# Nanobody substitutions against a YCII-related domain

The target was a YCII-related domain-containing protein from a Verrucomicrobiota bacterium.

Target sequence: MLIVFSAVKSTDVYKDALARAKVHPAVIEALGSPITEGFLVSGNTNVNGAAGEANLSVPIAGPKGKGTIYAAARKSLGQWNYSGLVVEIANTHQRIDLLQRPAPTNSP

Starting nanobody, numbered sequentially along its chain: EVQLQASGGGLVQAGGSLRLSCAASGSFFNFKSTAWYRQSPGKERELVAKSRDGETTYADSVKGRFTISNDAAKNTVDLQMNSLKPEDTAVYYCNAIVVYFSGGELRYDDVWGQGTQVTVSS

The predicted pose of the binder on its target:
């Protein structure tokens, strides 16, 4: 079954999530490089003026394997903010959180 | 919360056709897999058809006769059943594994719809 959501592919959330996944070191380690997006994208978007919500599932693949980007975001005051952004590797079920920034360790 | 509602069952003569639909309600989720199962009285529930990651599988007893599909316009997962036989008589259940975020973490839920009766008479 083939489902193409071209409106979803044109959103800022889709483009940003994909860009982050393609450059993330752990994703590259798991899938290899180059990382390409699959044809079938699923998800929902709902935008009401300066507010909105998005939930996306984007297949990706590299020379070492396949994975899926799961993204959830809310638009507030005209700006999209993620509430979740994770890559799951298909065969290992490893989950790579793309929102985890290299920040100081918060151990006491 | 995602809820699934199956419909389209009924009484049909052998050789006939039915189309079952499984409507999903709720928001903020994606499907990981969708499936149809069936259960006859006194038997264990069995997989009829499954779609996961763009691949489909069918029970041997229904191959070539049944087709699982997605209707994006209605947000349903359908089972087209052709060339029905009395042995296809059962309660049919739709199932999905859904993916969503809760508290910033990715979660999976296994969701089931209520059954719909299919009866195939001679």
């Amino acid at each position: 079954m083939l489902i193409v959501f071209s409106a979803v592919k044109s959103t800022d959330v889709y483009k940003d999530a994909l860009a982050r996944a393609k450059v993330h070191p752990a994703v590259i380690e798991a899938l290899g490089s180059p990382i390409t997006e699959g044809f079938l994208v699923s998800g929902n978007t709902n935008v009401n003026g300066a507010a909105g919500e998005a939930n996306l599932s984007v297949p990706i693949a590299g020379p070492k394997g396949k994975g899926t980007i799961y993204a959830a975001a809310r638009k507030s005051l005209g700006q999209w903010n993620y509430s979740g952004l994770v890559v799951e590797i298909a065969n290992t079920h490893q989950r790579i959180d793309l929102l985890q920034r290299p920040a100081p360790t918060n151990s006491p | 919360e995602v809820q699934l509602q199956a419909s389209g069952g009924g009484l049909v003569q052998a050789g006939g056709s039915l189309r079952l639909s499984c409507a999903a309600s709720g928001s903020f989720f994606n499907f990981k897999s969708t499936a149809w199962y069936r259960q006859s009285p006194g038997k264990e529930r069995e997989l009829v058809a499954k779609s996961r990651d763009g691949e489909t599988t069918y029970a041997d007893s229904v191959k070539g006769r049944f087709t699982i599909s997605n209707d994006a316009a209605k947000n349903t997962v359908d089972l087209q059943m052709n060339s029905l036989k009395p042995e296809d008589t059962a309660v049919y259940y739709c199932n999905a594994i859904v993916v969503y975020f809760s508290g910033g973490e990715l979660r999976y839920d296994d969701v089931w719809g209520q059954g719909t009766q299919v009866t195939v008479s001679s």

All structures and binding outcomes here were predicted by computer rather than measured.

## CDR1 and CDR3 on the target's strands

Step 1 made F28Y and N30G in CDR1, and predicted affinity decreased. Binder Phe28 had rested against target Glu53 and Asn55, and binder Asn30 against target Ser57. The variant could not be placed reliably, so its contacts were unknown, though glycine may have loosened the loop.

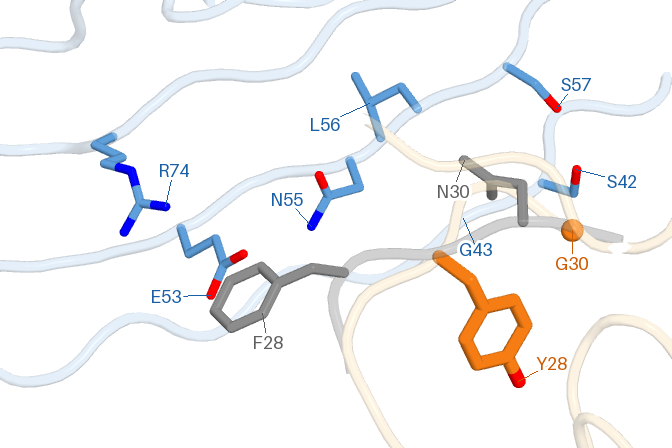
F28Y and N30G, with old side chains gray, new ones orange, and target residues including Glu53, Asn55 and Ser57 blue. In every panel, a dashed line is a polar contact in that particular model; the text goes by what most predictions agree on, which may be fewer bonds.

In step 2, F29S and N30Y in CDR1 with G104S in CDR3 lowered predicted affinity. Binder Phe29 had only grazed target Asn44 and Asn55, and binder Gly104 target Ser83. No dependable complex emerged, and those light contacts did not explain the loss.

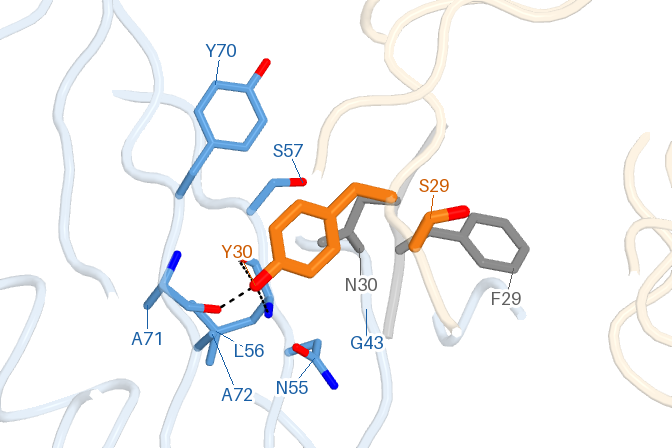
N30Y and F29S near target Asn55, Ser57 and Tyr70.

Step 3 combined F28L, F29H and V99D, and was predicted to bind more weakly. Binder Val99 had lain against target Tyr70. The new arrangement was uncertain, but a charged carboxylate would plausibly suit that aromatic surface less well than valine.

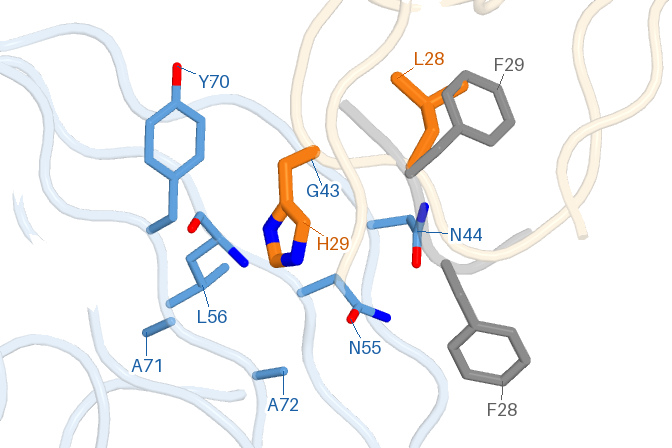
F29H and F28L near target Asn44, Asn55 and Tyr70.

With F29Y, F101Q and L106I in step 4, predicted affinity fell. Binder Phe101 had covered target Tyr70, Ala71, Ala72, Gly84, Leu85 and Val86, while binder Leu106 shared Tyr70 and Val86. Polar glutamine probably matched this largely nonpolar patch poorly, although there was no trustworthy structure to check.

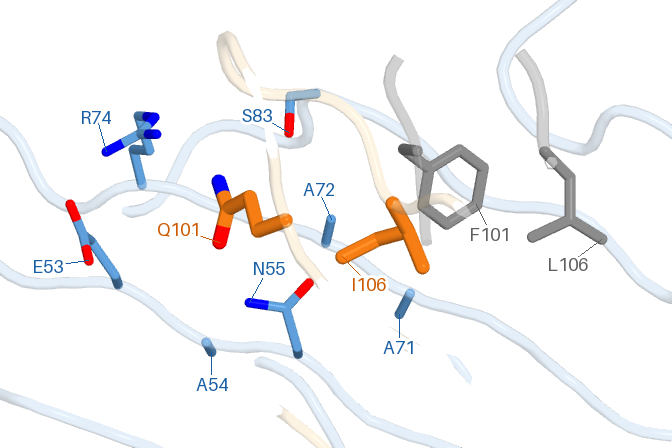
F101Q and L106I laid onto the earlier design's pose, near target Ala71, Ala72 and Ser83.

## CDR2 and the loops beside it

Step 5 introduced N30I in CDR1 and S51W in CDR2, and predicted affinity increased. Where binder Asn30 had met only target Ser57, Ile30 lay along Asn55, Leu56 and Ser57. Binder Trp51 reached target Leu2, whereas serine had held no lasting contact. Both added nonpolar surface against the target, so either could have helped, and both entered the best design so far.

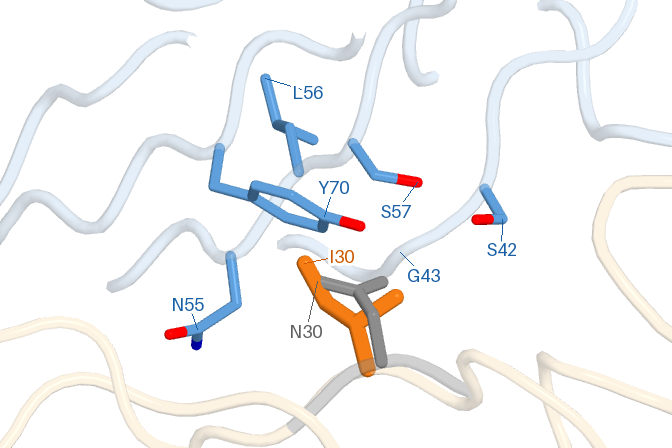
N30I beside target Asn55, Leu56 and Ser57.

Step 6 changed the same positions with I30Y and W51V, and predicted affinity dropped sharply. The side chains that had met target Asn55 to Ser57 and Leu2 were replaced, and the variant found no convincing placement. Tyrosine may have fitted the strand poorly, or valine may have been too short to reach Leu2.

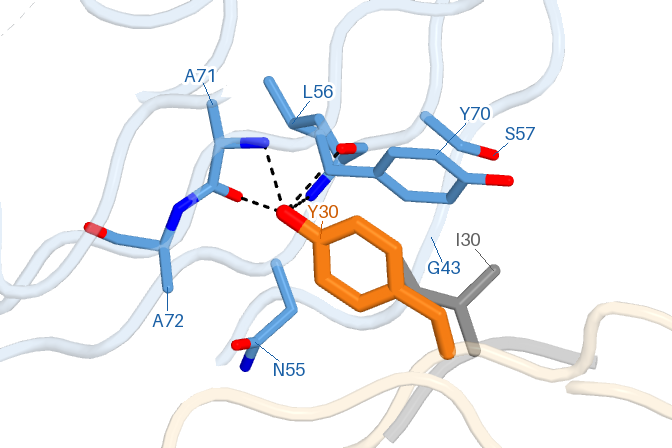
I30Y near target Leu56, Ser57 and Tyr70.

The step 7 variant, L106W with Y108H in CDR3, was predicted to bind much more weakly. Binder Leu106 had touched target Tyr70 and Arg95, with a backbone hydrogen bond to the latter, and binder Tyr108 had hydrogen-bonded to target Glu88. The new contacts were unresolved. Crowding by tryptophan and poorer coverage by histidine were both possible.

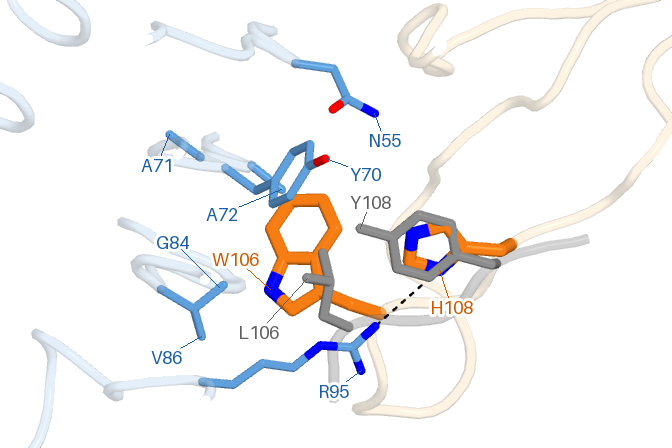
L106W and Y108H near target Tyr70, Val86 and Arg95.

Step 8 paired G54Y in CDR2 with R107E in CDR3, and predicted affinity increased greatly. Binder Gly54 had only brushed target Leu40. Tyr54 spread over target Leu40, Val41, Ser42 and Pro59, and hydrogen-bonded to the backbones of Ser42 and Ser57 and to the Ser57 side chain. Tyrosine seemed to suit this mixed surface by offering both a ring and a hydroxyl.

Elsewhere, binder Lys32 traded a hydrogen bond to target Tyr70 for a salt bridge with target Glu88, although binder Asp53 also came near that like charge. Binder Ile30 gained target Tyr70, and binder Phe28 left target Asn55. Position 107 made no sustained contact before or after, making Tyr54 the likelier contributor, though it was not tested alone. Both substitutions were kept.

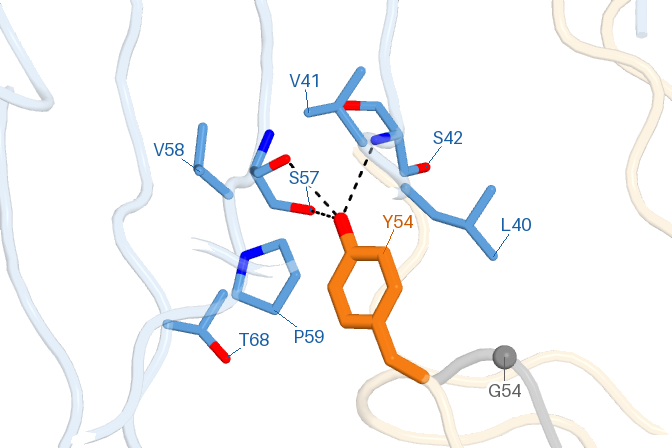
G54Y among target Leu40, Val41, Ser42, Ser57 and Pro59.

With F29N, Y100R and Y108F, the step 9 design was predicted to bind more tightly. Binder Asn29 hydrogen-bonded to target Asn55, which phenylalanine had only skimmed. Binder Phe108 gave up tyrosine's hydrogen bond to target Glu88 but sat against Tyr70, Glu88 and Arg95. Position 100 had no steady partner either way. Binder Ile30 gained target Ser42, while binder Phe28 lost target Glu53. The credit could not be divided, and all three substitutions were carried forward.

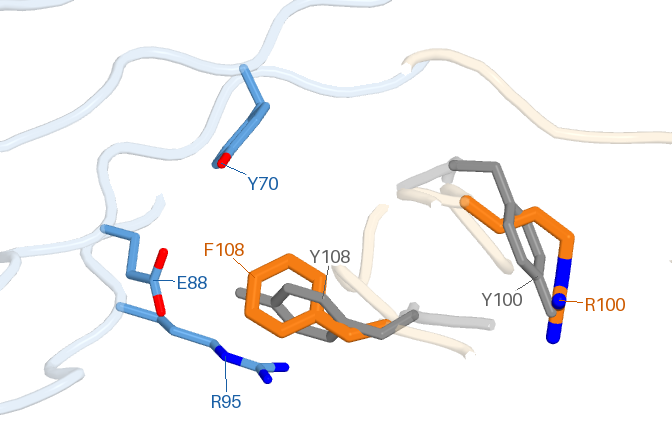
Y108F and Y100R with target Tyr70, Glu88 and Arg95.

## Around target Leu40 and Ser57

Step 10 tried Y54I, L106I and E107W, which cut predicted affinity substantially. Binder Ile54 still touched target Leu40, Val41 and Pro59 but lacked the hydrogen bonds to Ser42 and Ser57. Binder Ile106 kept its backbone bond to target Arg95 while losing the packing there, and Trp107 found no partner. The result suggested that nonpolar contact alone could not replace tyrosine at 54.

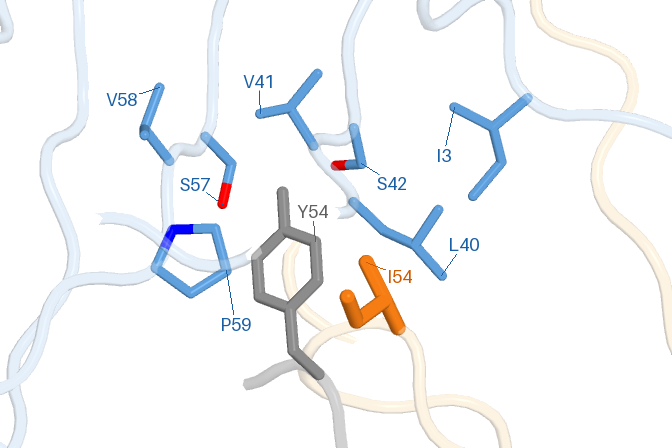
Y54I near target Leu40, Val41 and Pro59.

I30Y and Y54T, in step 11, brought a large decrease in predicted affinity. Binder Tyr30 formed hydrogen bonds to target Ser57 and the Leu56 backbone but lost isoleucine's contacts with Ser42, Gly43 and Tyr70. Binder Thr54 reached only target Ile3 and Leu40. The salt bridges from binder Lys32 to target Glu88 and binder Glu55 to target Lys66 also disappeared. The new bonds apparently could not offset these losses.

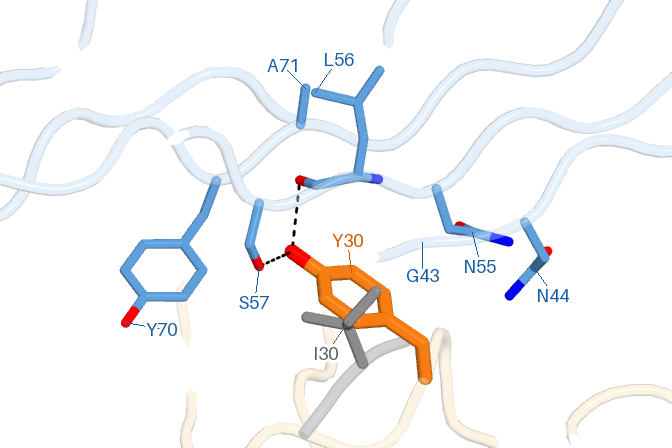
I30Y beside target Asn55, Leu56 and Ser57.

## CDR3 around target Tyr70 and Arg95

Step 12 made L106R and F108S, and predicted binding became far weaker. Binder Leu106 and Phe108 had together covered target Tyr70, Val86, Glu88 and Arg95. No reliable binding mode remained. Arginine may have been repelled by target Arg95, and serine offered little surface in place of a ring.

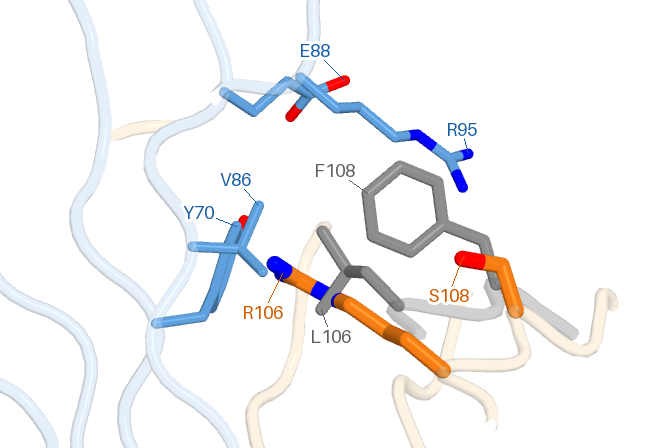
L106R and F108S laid onto the earlier design's pose, with target Tyr70, Val86, Glu88 and Arg95.

After E55V, G104A and F108P in step 13, predicted affinity fell steeply. The nanobody shifted on the target, and none of the new residues held a stable contact. Binder Val55 could not keep the salt bridge to target Lys66, and binder Pro108 lost the ring's packing on target Tyr70, Glu88 and Arg95. Proline may also have distorted CDR3.

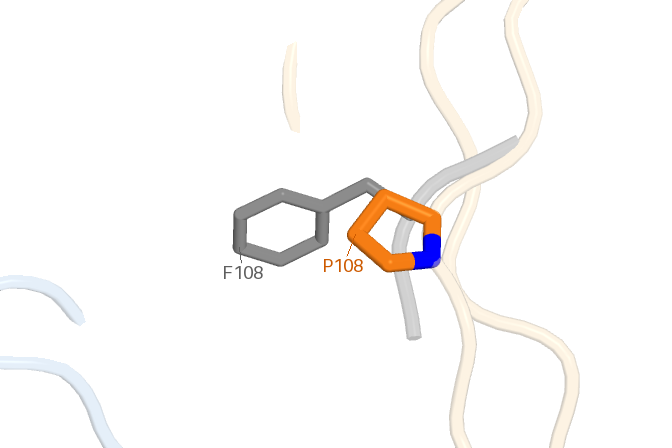
F108P with the old binder laid onto the new pose and no target residue close enough to draw.

Step 14 combined E55Y, V99I and F101Y, and was predicted to bind far more weakly. Binder Glu55 had paired with target Lys66, Val99 had met target Tyr70, and Phe101 had covered the nonpolar patch beside it. With the variant's position uncertain, the lost charge and the extra bulk in CDR3 were both plausible causes.

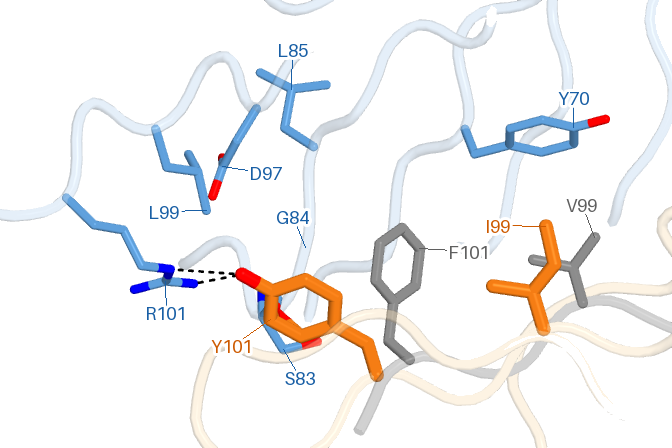
F101Y and V99I near target Tyr70, Gly84 and Leu85.

## Across the three loops

In step 15, Y54N and F108L reduced predicted affinity greatly. Binder Asn54 contacted only target Leu40, hydrogen-bonding to its backbone, and binder Leu108 retained only target Arg95. Both smaller side chains seemed unable to span the surfaces that the rings had covered.

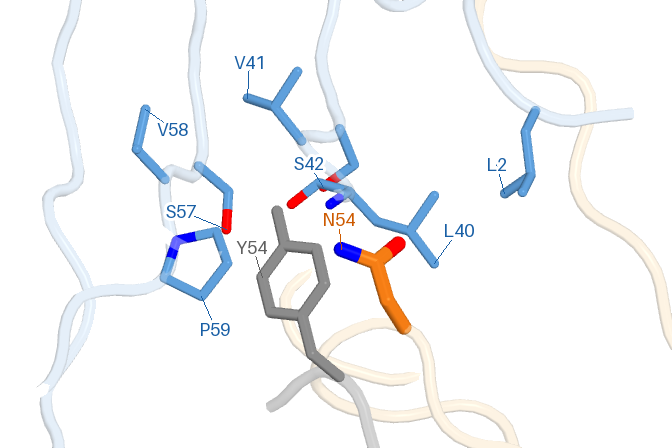
Y54N near target Leu40, Ser42 and Ser57.

Step 16 introduced N29F, I30G and F108R, and predicted affinity decreased sharply. The complex could not be modelled with confidence. Binder Phe29 lacked the amide that had bonded to target Asn55, Gly30 had no side chain to lay across the strands, and Arg108 may have put like charge beside target Arg95.

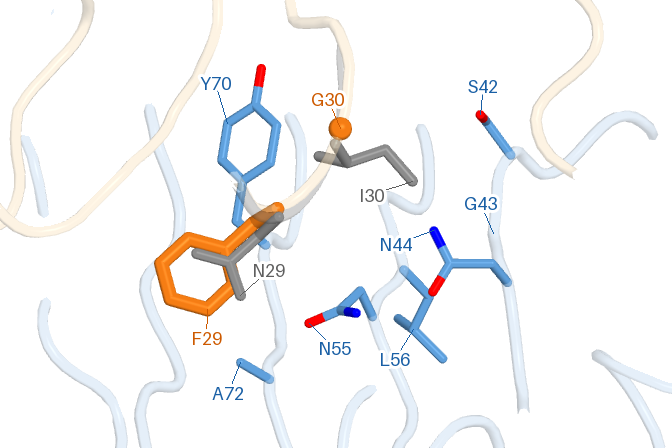
N29F and I30G laid onto the earlier design's pose, near target Ser42, Asn55 and Leu56.

With D53I and Y54I in step 17, the nanobody was predicted to bind much more weakly. Binder Ile53 removed the like charge near target Glu88 and took over target Leu40, Val41, Ser42 and Pro59, while binder Ile54 scarcely reached Pro59. Tyrosine's hydrogen bonds and the salt bridge to target Lys66 were lost. Covering this patch without those polar contacts again appeared insufficient.

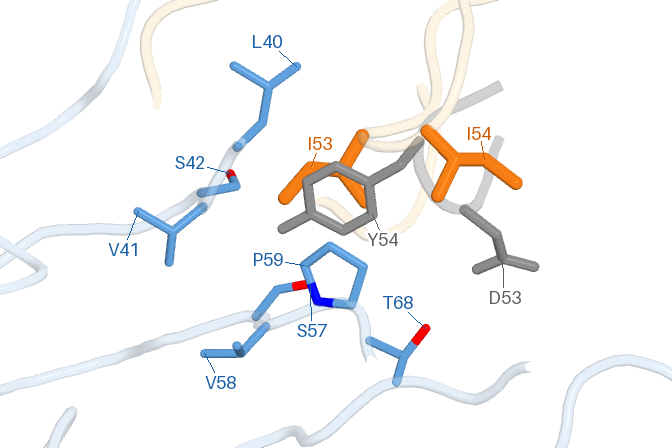
Y54I and D53I beside target Leu40, Val41, Ser42 and Pro59.

Step 18 restored two starting residues through N29F and F108Y, and predicted affinity decreased. Binder Phe29 lost contact with target Asn55. Binder Tyr108 regained its hydrogen bond to target Glu88 but no longer lay against Tyr70. Since binder Arg100 remained, Asn29, Phe108 or both probably contributed to the gain in step 9.

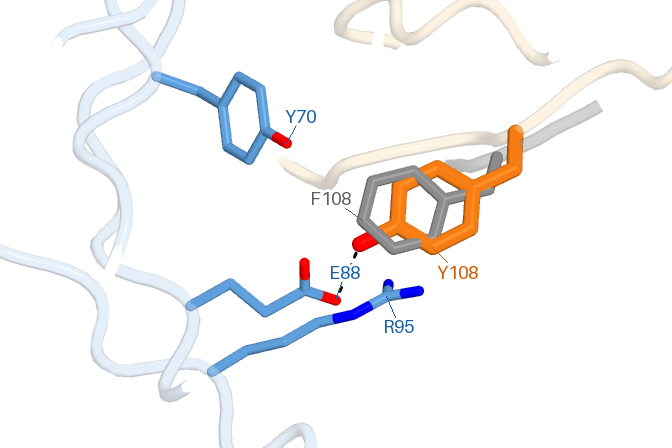
F108Y with target Tyr70, Glu88 and Arg95.

Step 19 made Y54M and E55R, and predicted affinity was much lower. Binder Met54 touched only target Leu40 and Ser42, without hydrogen bonds. Binder Arg55 put a positive charge beside target Lys66, probably turning an attraction into a repulsion.

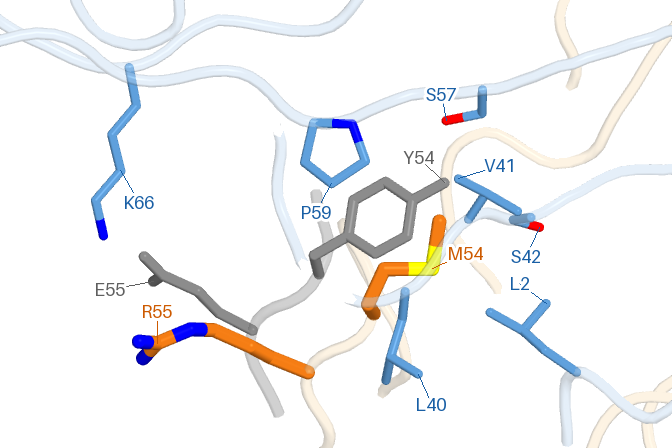
Y54M and E55R near target Leu40, Ser42 and Lys66.

## The whole interface

The best design overall came from step 9 and was predicted to bind far more tightly than the start. It carried F29N, N30I, S51W, G54Y, Y100R, R107E and Y108F.

Final sequence: EVQLQASGGGLVQAGGSLRLSCAASGSFNIFKSTAWYRQSPGKERELVAKWRDYETTYADSVKGRFTISNDAAKNTVDLQMNSLKPEDTAVYYCNAIVVRFSGGELEFDDVWGQGTQVTVSS

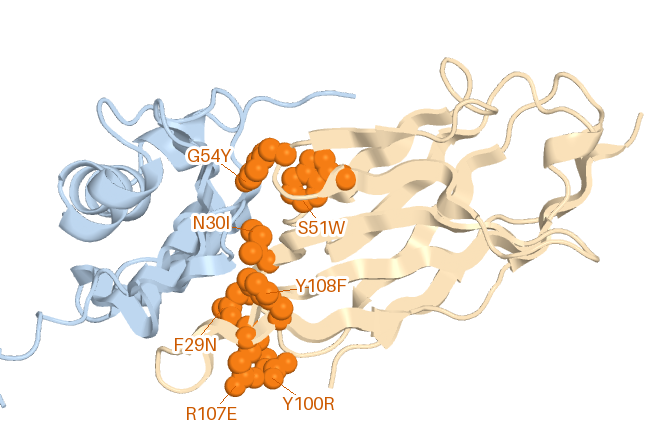
The whole final complex, with the target pale blue, the binder pale orange and side chains that differ from the start as orange spheres.

Because substitutions always came in groups, the preferences at single positions remained inferences. In CDR1, the predictions favored a branched nonpolar side chain at 30, lying across target Ser42, Gly43, Leu56, Ser57 and Tyr70, and possibly a small hydrogen-bonding one at 29 for target Asn55. In CDR2 they favored tyrosine at 54, which both covered the surface around target Leu40 and Pro59 and bonded to Ser42 and Ser57.

In CDR3, they favored nonpolar Val99, Phe101, Leu106 and Phe108 gathered around target Tyr70 and extending to Val86 and Arg95. Binder Lys32 and Glu55 supplied opposite charges for target Glu88 and Lys66. Backbone hydrogen bonds joined binder Leu106 to target Arg95 and the binder's framework Ala72 to target Asn44. Binder Trp51, Arg100 and Glu107 had no clear role in the final interface.

The predictions disfavored designs with glycine or tyrosine at 30, aliphatic or small polar residues at 54, or no negative charge at 55. They also weighed against adding polarity or bulk at 99, 101 and 106, and against giving up the phenyl ring at 108.